# Mutating an antibody Fv against a cupin barrel protein

The starting design was an antibody Fv seated across the strands and adjoining loops of a Cupin 2 conserved barrel domain-containing protein from the Parcubacteria group. All structures and binding outcomes here were computed, and none was measured.

Target: MESKEQKIEELKQKGYDPVYVWDAEPNEEDPDHTHPFDTHLIILGGEIEIRMENKSIILQSGNVIDILREKVHYGKAGIQGCRYIVAEKH

Starting design: VH: EVQLQQSGAEIVRSGASVKLSCAASGFTITYTRMHWVKQRPEQGLEWIGWIAPRRGYTAYAPKFQGKATMTADTSSNTAYLQLSRLTSEDTAVYFCNGTSHDSDDELTDYWGQGTTLTVSS VL: DVLMTQTPLSLPVSLGDQASISCRSSQSLDNSHSGHNLEWYLQKPGQSPKLLIYKYPIRASGVPDRFSGSGSGTDFTLKISRVEAEDLGVYYCFQRTYPPHTFGGGTKLEIK

Co-folded model of the target and the binder:
């Protein structure tokens, strides 16, 4: 079973920089926005809703998602919060 | 080795604004939450809010909405707290607080030394 | 807002006594994916707060094992098995689960 540290190291070797863990608070909301970089998320615990192109998906532990640069997206952590790896490719 | 170095004591007139600083060394504030805490003379601790520089987020306790503005400069690794329309109620020691980002199981908690703000008539 | 109620407000002790400080939250602080985000701090006069317990009940690095935490949900206790002079000061509990994050009112541990 791959540890959090192993996942982070693998992402760095694939050219992601930075790679960090974010521990979102219960119901923490990230209103619609974009980034000038690609983002890879790996959910470690809890859940988070990600909405893009008017479609929503609920992500839970072990789920991953890629958010390409300039893609408008919204996020909301569940009622118990959400812990996830954030990896950026610039 | 990790330090949060806060700016020196301030004496400021009522009605003015002040900007307090908290410079970090030994870790980067960019990927963390930096908290601010108020302590009035001989009173308890009060959470003001946090700023997450990379995420571009802030959260404020309702009491401090409109009173406090938190910003950060990632290039200087420094967090800031601005307080506006100062009154005697703002006379307090202000602490910054941050935590190490890289491990859920090995939390290291860092506090600045505090900045004393005195609001004069 | 989550209210944090500490008791007692003042706890006079003799050195070597066992001490217990209670913190009660107005809402459960249980969190199924990360545990409790409840912390204990000691603040000595003229100093910044020093972390004792985090992600309840994990003891912070460098904190003596005479400090321990028990409880869950809404009720939390900090215990000091044998009070030493360096333990005197004001203890605060602090919850980070629900914004706005809130401190308890403090408990002053002092010599009888």
């Amino acid at each position: 079973m791959e540890s959090k540290e192993q996942k982070i190291e693998e992402l760095k070797q694939k050219g992601y920089d930075p790679v960090y863990v974010w521990d979102a608070e219960p119901n923490e909301e990230d209103p619609d926005h974009t980034h000038p970089f690609d983002t890879h998320l790996i959910i470690l615990g809890g859940e988070i809703e990600i909405r893009m192109e008017n479609k929503s998906i609920i992500l839970q532990s072990g789920n991953v998602i890629d958010i390409l640069r300039e893609k408008v997206h919204y996020g909301k952590a569940g009622i118990q919060g959400c812990r996830y790896i954030v990896a950026e490719k610039h | 080795e990790v330090q949060l170095q806060q700016s020196g004591a301030e004496i400021v007139r009522s009605g003015a604004s002040v900007k307090l600083s908290c410079a970090a060394s030994g870790f980067t504030i960019t990927y963390t939450r930096m908290h601010w805490v108020k302590q009035r003379p001989e009173q308890g601790l009060e959470w003001i809010g946090w700023i997450a520089p990379r995420r571009g987020y802030t959260a404020y306790a309702p009491k401090f909405q409109g009173k406090a503005t938190m910003t950060a400069d990632t290039s200087s690794n420094t967090a800031y707290l601005q307080l506006s329309r100062l009154t005697s109620e703002d006379t307090a020691v202000y602490f910054c607080n941050g935590t190490s980002h890289d491990s859920d199981d090995e939390l290291t908690d860092y506090w600045g030394q505090g900045t004393t703000l005195t609001v004069s008539s | 807002d989550v209210l944090m109620t500490q008791t007692p407000l003042s706890l006079p002790v003799s050195l070597g006594d066992q001490a217990s400080i209670s913190c009660r939250s107005s809402q459960s602080l249980d969190n199924s994916h990360s545990g409790h985000n409840l912390e204990w701090y000691l603040q000595k006069p003229g100093q910044s707060p020093k972390l004792l317990i985090y992600k309840y009940p994990i003891r912070a690095s460098g904190v003596p094992d005479r400090f321990s935490g028990s409880g869950s949900g809404t009720d939390f206790t900090l215990k000091i098995s044998r009070v030493e002079a360096e333990d005197l000061g004001v203890y605060y509990c602090f919850q980070r689960t629900y914004p706005p994050h809130t401190f308890g009112g403090g408990t002053k541990l002092e010599i009888k």

Numbering is sequential along each chain, not by an antibody convention. Heavy-chain Y31, R54 and R55 gathered around target Y20, while heavy-chain R33, W50 and Y57 met the stretch from target W22 to D30. The light chain's CDR-L1 lay against target G45, G46 and Q80, and its CDR-L3 against E25 and P26. Each candidate was compared with the incumbent, the best design up to that point.

## 1. Heavy-chain 50 and 102, light-chain 99

Heavy-chain W50M and D102E with light-chain P99K made predicted binding much weaker. Lysine formed a salt bridge with target E25, but methionine lost tryptophan's hydrogen bond and packing there, and E102 made no steady contact. Charge pairing apparently could not replace a close fit around E25.

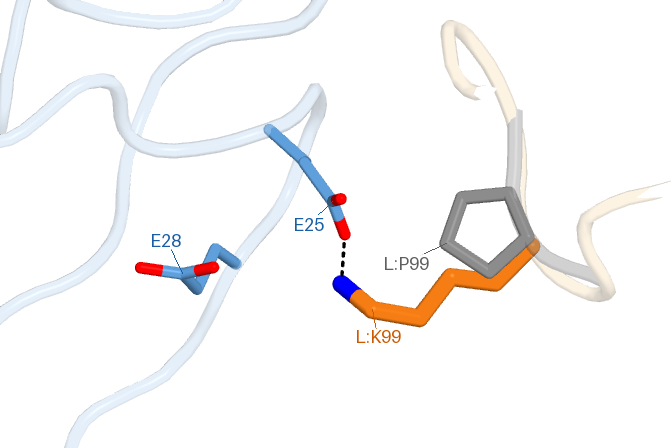
Light-chain P99K beside target E25 and E28, with the old side chain gray, the new one orange and target residues blue. Each close-up shows one of several predicted models, with close polar atoms joined by dashes; the discussion ignores those that don't recur across predictions.

## 2. Heavy-chain 103, light-chain 32, 34 and 99

Heavy-chain S103D with light-chain S32W, S34G and P99A left the ranking essentially unchanged. Tryptophan traded serine's hydrogen bond to target Q80 for packing across G45, G46, Q80, G81 and R83, while alanine only grazed E25. Gains and losses may have cancelled.

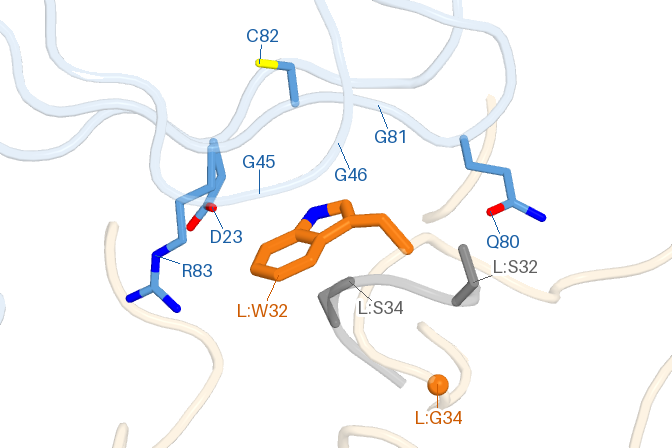
Light-chain S32W and S34G near target G45, G46 and Q80.

## 3. Heavy-chain 55 and 101, light-chain 98

The candidate carrying heavy-chain R55L and H101F and light-chain Y98F ranked lower. Leucine could not make arginine's hydrogen bonds to target Y20 and Y84, and F98 left target P26. The pose shifted and heavy-chain W50 lost target E25, obscuring which mutation mattered.

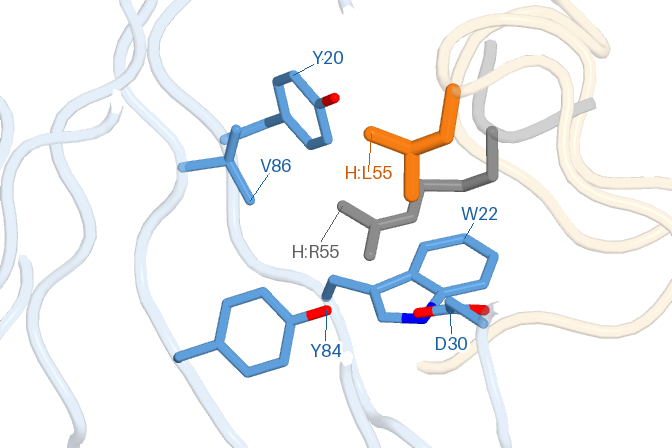
Heavy-chain R55L with target Y20, W22 and Y84.

## 4. Heavy-chain 33, 54 and 55, light-chain 34

With heavy-chain R33A, R54S and R55L and light-chain S34Y, predicted binding weakened sharply. The Fv could not be placed reliably. Three arginines had gone together, including those paired with target E28 and E88, plausibly removing too much attraction to an acidic surface.

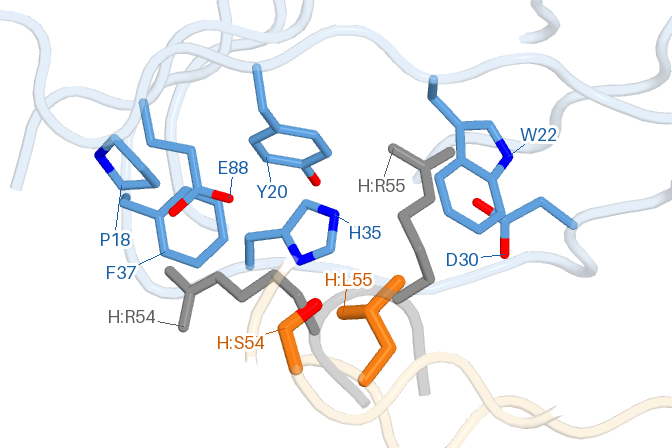
Heavy-chain R55L and R54S, laid onto the earlier pose, near target Y20, W22 and E88.

## 5. Heavy-chain 31 and 55, light-chain 99

Heavy-chain Y31L and R55P plus light-chain P99L ranked far lower. No dependable pose emerged. The original residues had packed against target P18, Y20, W22 and E25, and proline may also have strained CDR-H2.

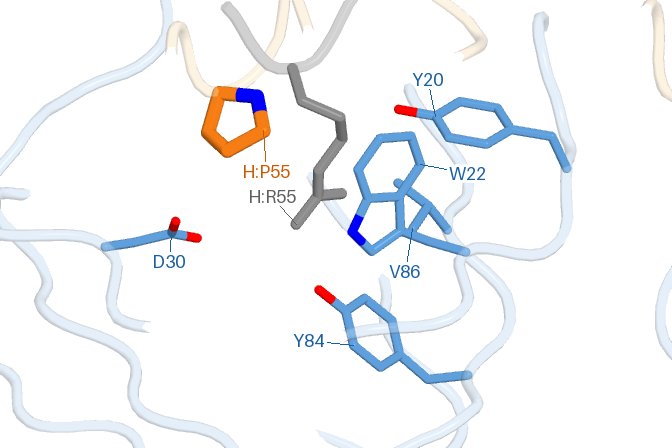
Heavy-chain R55P with target Y20, W22 and Y84.

## 6. Heavy-chain 54 and 103, light-chain 31

Predicted binding was weaker after heavy-chain R54L and S103N and light-chain N31D. Leucine still packed on target Y20 but could not pair with E88, and aspartate lost asparagine's hydrogen bond to the target Q80 backbone. A new hydrogen bond from N103 to target D23 seemingly did not compensate.

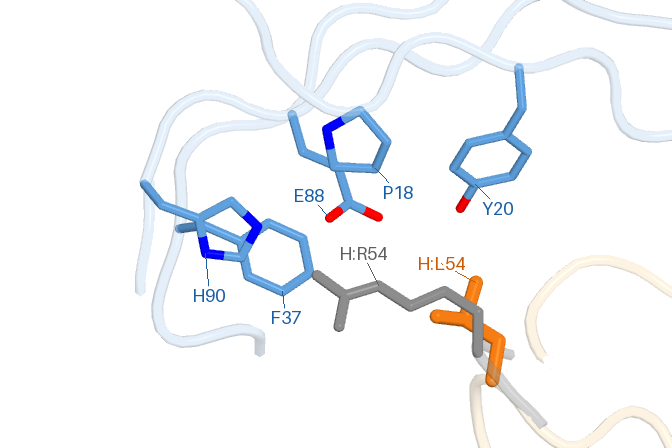
Heavy-chain R54L near target Y20 and E88.

## 7. Heavy-chain 31, 33, 57 and 104

Heavy-chain Y31R, R33I, Y57F and D104N sent the candidate far down the ranking. Its placement was unresolved. The mutations removed groups that had bonded to target D23, E28, D30, K4 and R83, so no single loss could be blamed.

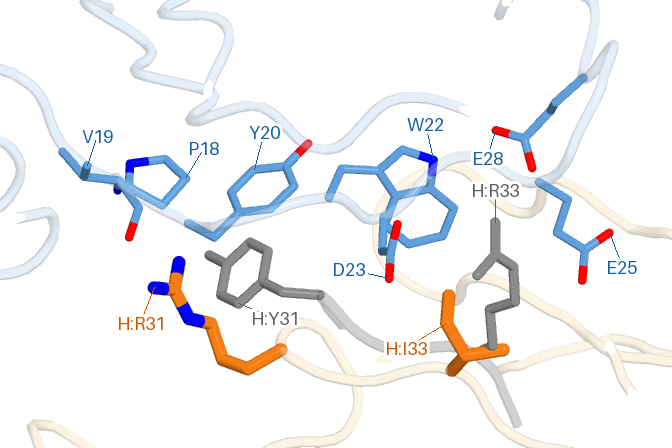
Heavy-chain R33I and Y31R, laid onto the earlier pose, near target Y20, W22 and E28.

## 8. Heavy-chain 33 and 103, light-chain 32

Combining heavy-chain R33P and S103Q with light-chain S32A gave much weaker predicted binding. Again the pose was uncertain. Proline could supply neither arginine's salt bridge to target E28 nor its hydrogen bond to the D23 backbone, and alanine lacked the hydroxyl that had engaged Q80.

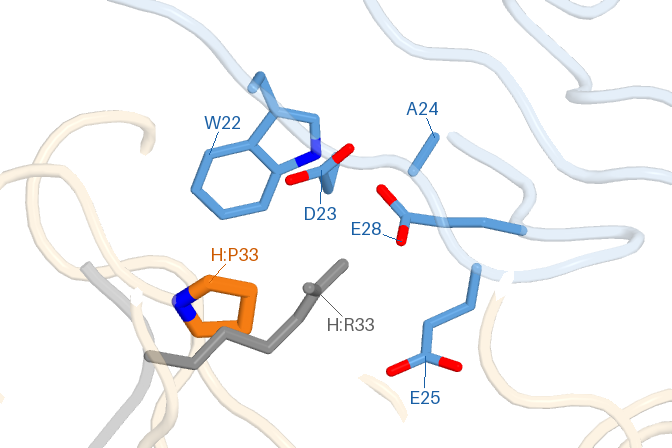
Heavy-chain R33P with target W22, D23 and E28.

## 9. Heavy-chain 30 and 101, light-chain 31

Heavy-chain T30I and H101Y with light-chain N31R ranked higher, and all three passed into a new incumbent. Where histidine had only brushed target V21, tyrosine packed on V21 and D23 and made a backbone-to-backbone hydrogen bond with V21. Arginine paired with target D23, despite lying near the like-charged R83. Either could explain the gain, whereas I30 made no steady contact.

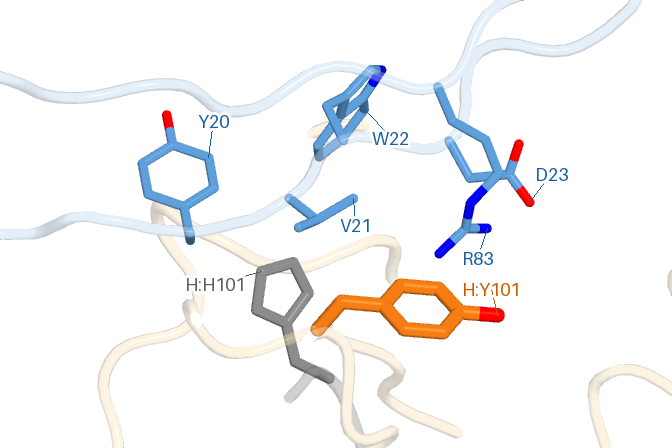
Heavy-chain H101Y beside target V21 and D23.

## 10. Heavy-chain 54 and 57, light-chain 33

Heavy-chain R54Y and Y57G with light-chain H33N weakened predicted binding. Asparagine hydrogen-bonded to the backbone of target Q80 and G81. However, Y54 gave up the salt bridge to target E88, and glycine left no side chain against E28 and D30, which probably cost more.

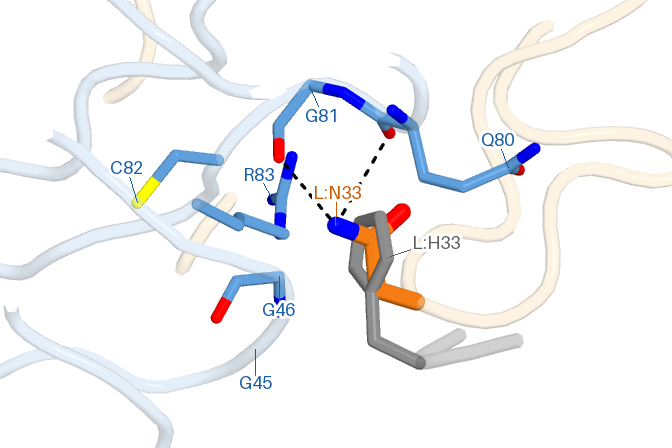
Light-chain H33N near target G45, G46, Q80 and G81.

## 11. Heavy-chain 55 and 57, light-chain 33

The ranking held about level with heavy-chain R55T and Y57K and light-chain H33Y. Threonine abandoned arginine's contacts with target D30, P31 and H33, but lysine formed salt bridges with E28 and D30, perhaps substituting for it. Tyrosine covered the target glycines and hydrogen-bonded to the Q80 and C82 backbone.

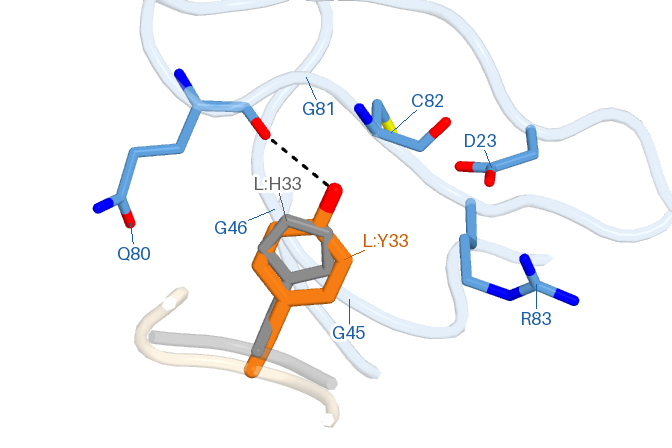
Light-chain H33Y with target G45, G46, Q80 and C82.

## 12. Heavy-chain 103, light-chain 32 and 101

Predicted binding was far weaker with heavy-chain S103F and light-chain S32D and H101K. Phenylalanine packed widely, reaching target I8, V19 and I85, but the pose moved. Aspartate lost serine's hydrogen bonds to target Q80, and lysine replaced histidine's hydrogen bond and packing at E25 with a salt bridge. The ring may have been too bulky, though either light-chain mutation could have been responsible.

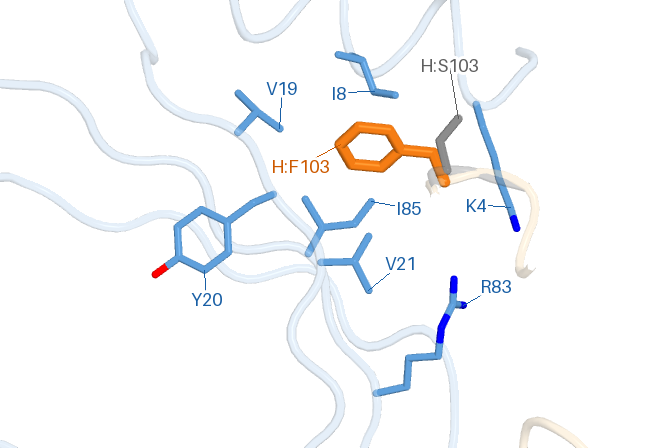
Heavy-chain S103F near target I8, V19 and I85, with the old binder laid onto the new pose.

## 13. Heavy-chain 55 and 101, light-chain 31 and 32

Heavy-chain R55N and Y101W with light-chain R31N and S32G made little difference to predicted binding. Tryptophan kept the packing on target V21 and D23 and added R83, while N55 hydrogen-bonded to D30. These contacts may have offset the loss of light-chain R31's salt bridge and S32's hydrogen bonds.

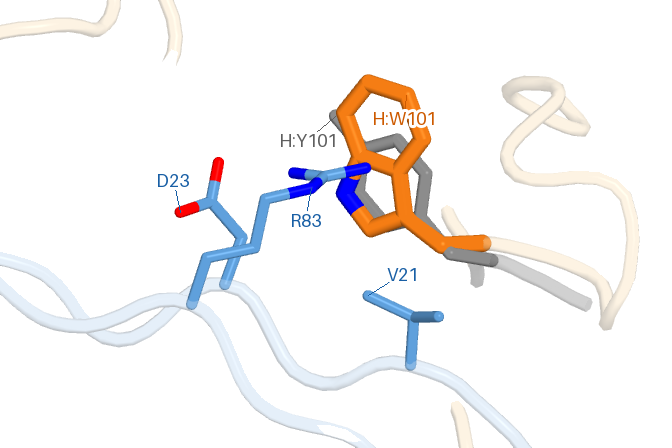
Heavy-chain Y101W against target V21, D23 and R83.

## 14. Heavy-chain 55 and 103, light-chain 34

Heavy-chain R55T and S103T together with light-chain S34K ranked far lower. T103 reached target K4 and I8, and lysine paired with D23, but heavy-chain R54 lost target E88 and heavy-chain D104 lay near the like-charged E5. With R55T tolerated in candidate 11, the contacts did not clearly explain so large a fall.

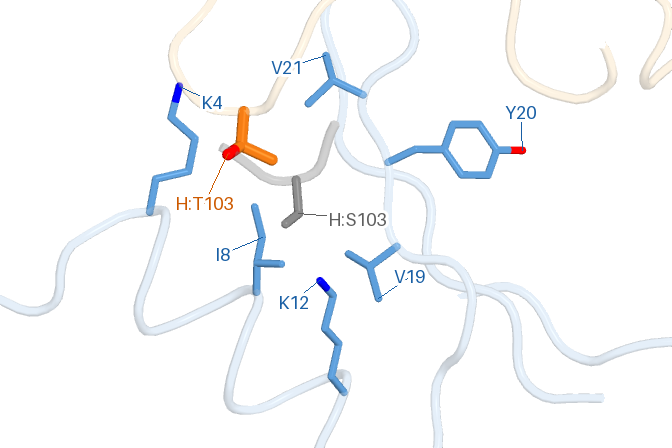
Heavy-chain S103T near target K4, I8 and V19.

## 15. Heavy-chain 55 and 103, light-chain 33 and 34

Heavy-chain R55N and S103L with light-chain H33W and S34D gave stronger predicted binding, and this candidate became the incumbent. Serine at 103 had packed only on target V19; leucine filled the hydrophobic patch of I8, V19, Y20 and I85. Tryptophan spread over target G45, G46 and G81 to R83, where glycines leave room for a flat ring, and aspartate paired with R83. N55 made no steady contact, so the other three probably supplied the gain.

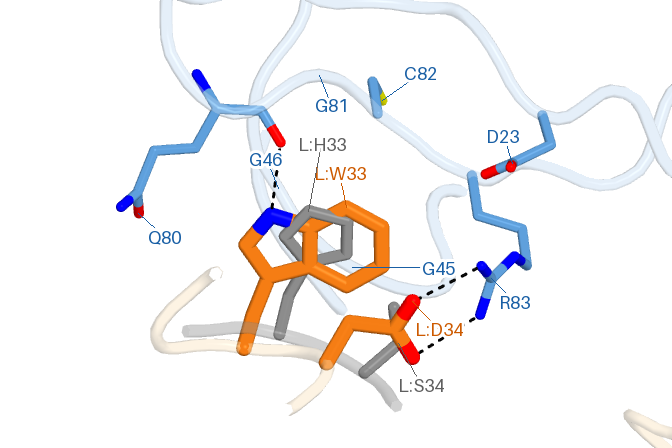
Light-chain H33W and S34D with target G45, G46, G81 and R83.

## 16. Heavy-chain 33, 57 and 103, light-chain 99

Heavy-chain R33K, Y57L and L103A with light-chain P99L ranked lower. Lysine preserved most of arginine's contacts, including the salt bridge to target E28. Likelier costs were L57's lost hydrogen bond to target D30, alanine's retreat from V19, Y20 and I85, and L99's scant contact with E25.

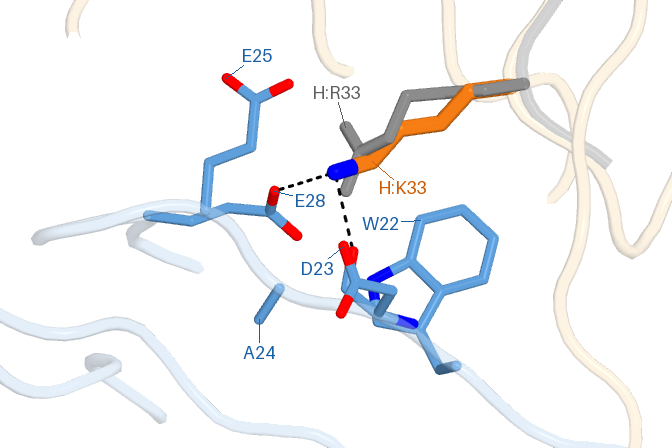
Heavy-chain R33K with target W22, D23, E25 and E28.

## The resulting design

Candidate 15 was the best overall and ranked far above the start, with a confidently modelled interface. It carried heavy-chain T30I, R55N, H101Y and S103L and light-chain N31R, H33W and S34D.

Final design: VH: EVQLQQSGAEIVRSGASVKLSCAASGFTIIYTRMHWVKQRPEQGLEWIGWIAPRNGYTAYAPKFQGKATMTADTSSNTAYLQLSRLTSEDTAVYFCNGTSYDLDDELTDYWGQGTTLTVSS VL: DVLMTQTPLSLPVSLGDQASISCRSSQSLDRSWDGHNLEWYLQKPGQSPKLLIYKYPIRASGVPDRFSGSGSGTDFTLKISRVEAEDLGVYYCFQRTYPPHTFGGGTKLEIK

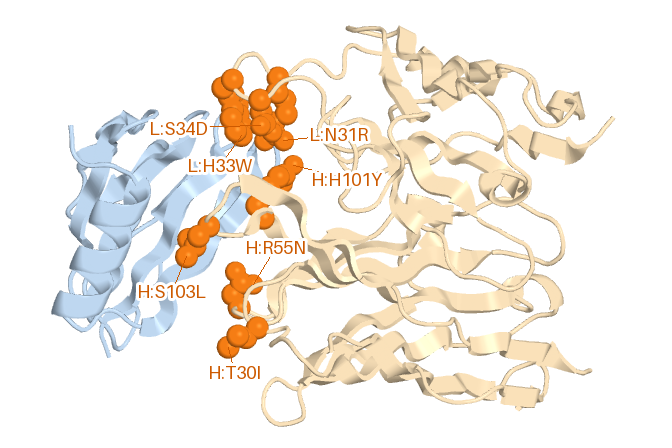
The final complex, with the target pale blue, the binder pale orange and side chains differing from the start as orange spheres.

## What the target wants

Because mutations came in groups, these preferences are inferences. Around target W22, E25 and E28, the predictions favored heavy-chain R33 and W50 with light-chain H101, combining positive charge, ring packing and hydrogen bonds. They also favored keeping heavy-chain Y31 and R54 at target Y20, and a polar side chain at heavy-chain 57 for target D30. Heavy-chain R55 was replaceable in later designs.

In CDR-H3, they favored an aromatic residue at 101 against target V21 and D23, and leucine at 103 in the I8, V19 and I85 patch. In CDR-L1, they favored tryptophan at 33 over the target glycines, arginine at 31 for target D23 and aspartate at 34 for target R83.

The predictions argued against uncharged residues at heavy-chain 33, removing the side chain at heavy-chain 57, and trading close packing on target E25 for a lysine salt bridge. Added contacts did not guarantee a higher rank, particularly when the pose shifted.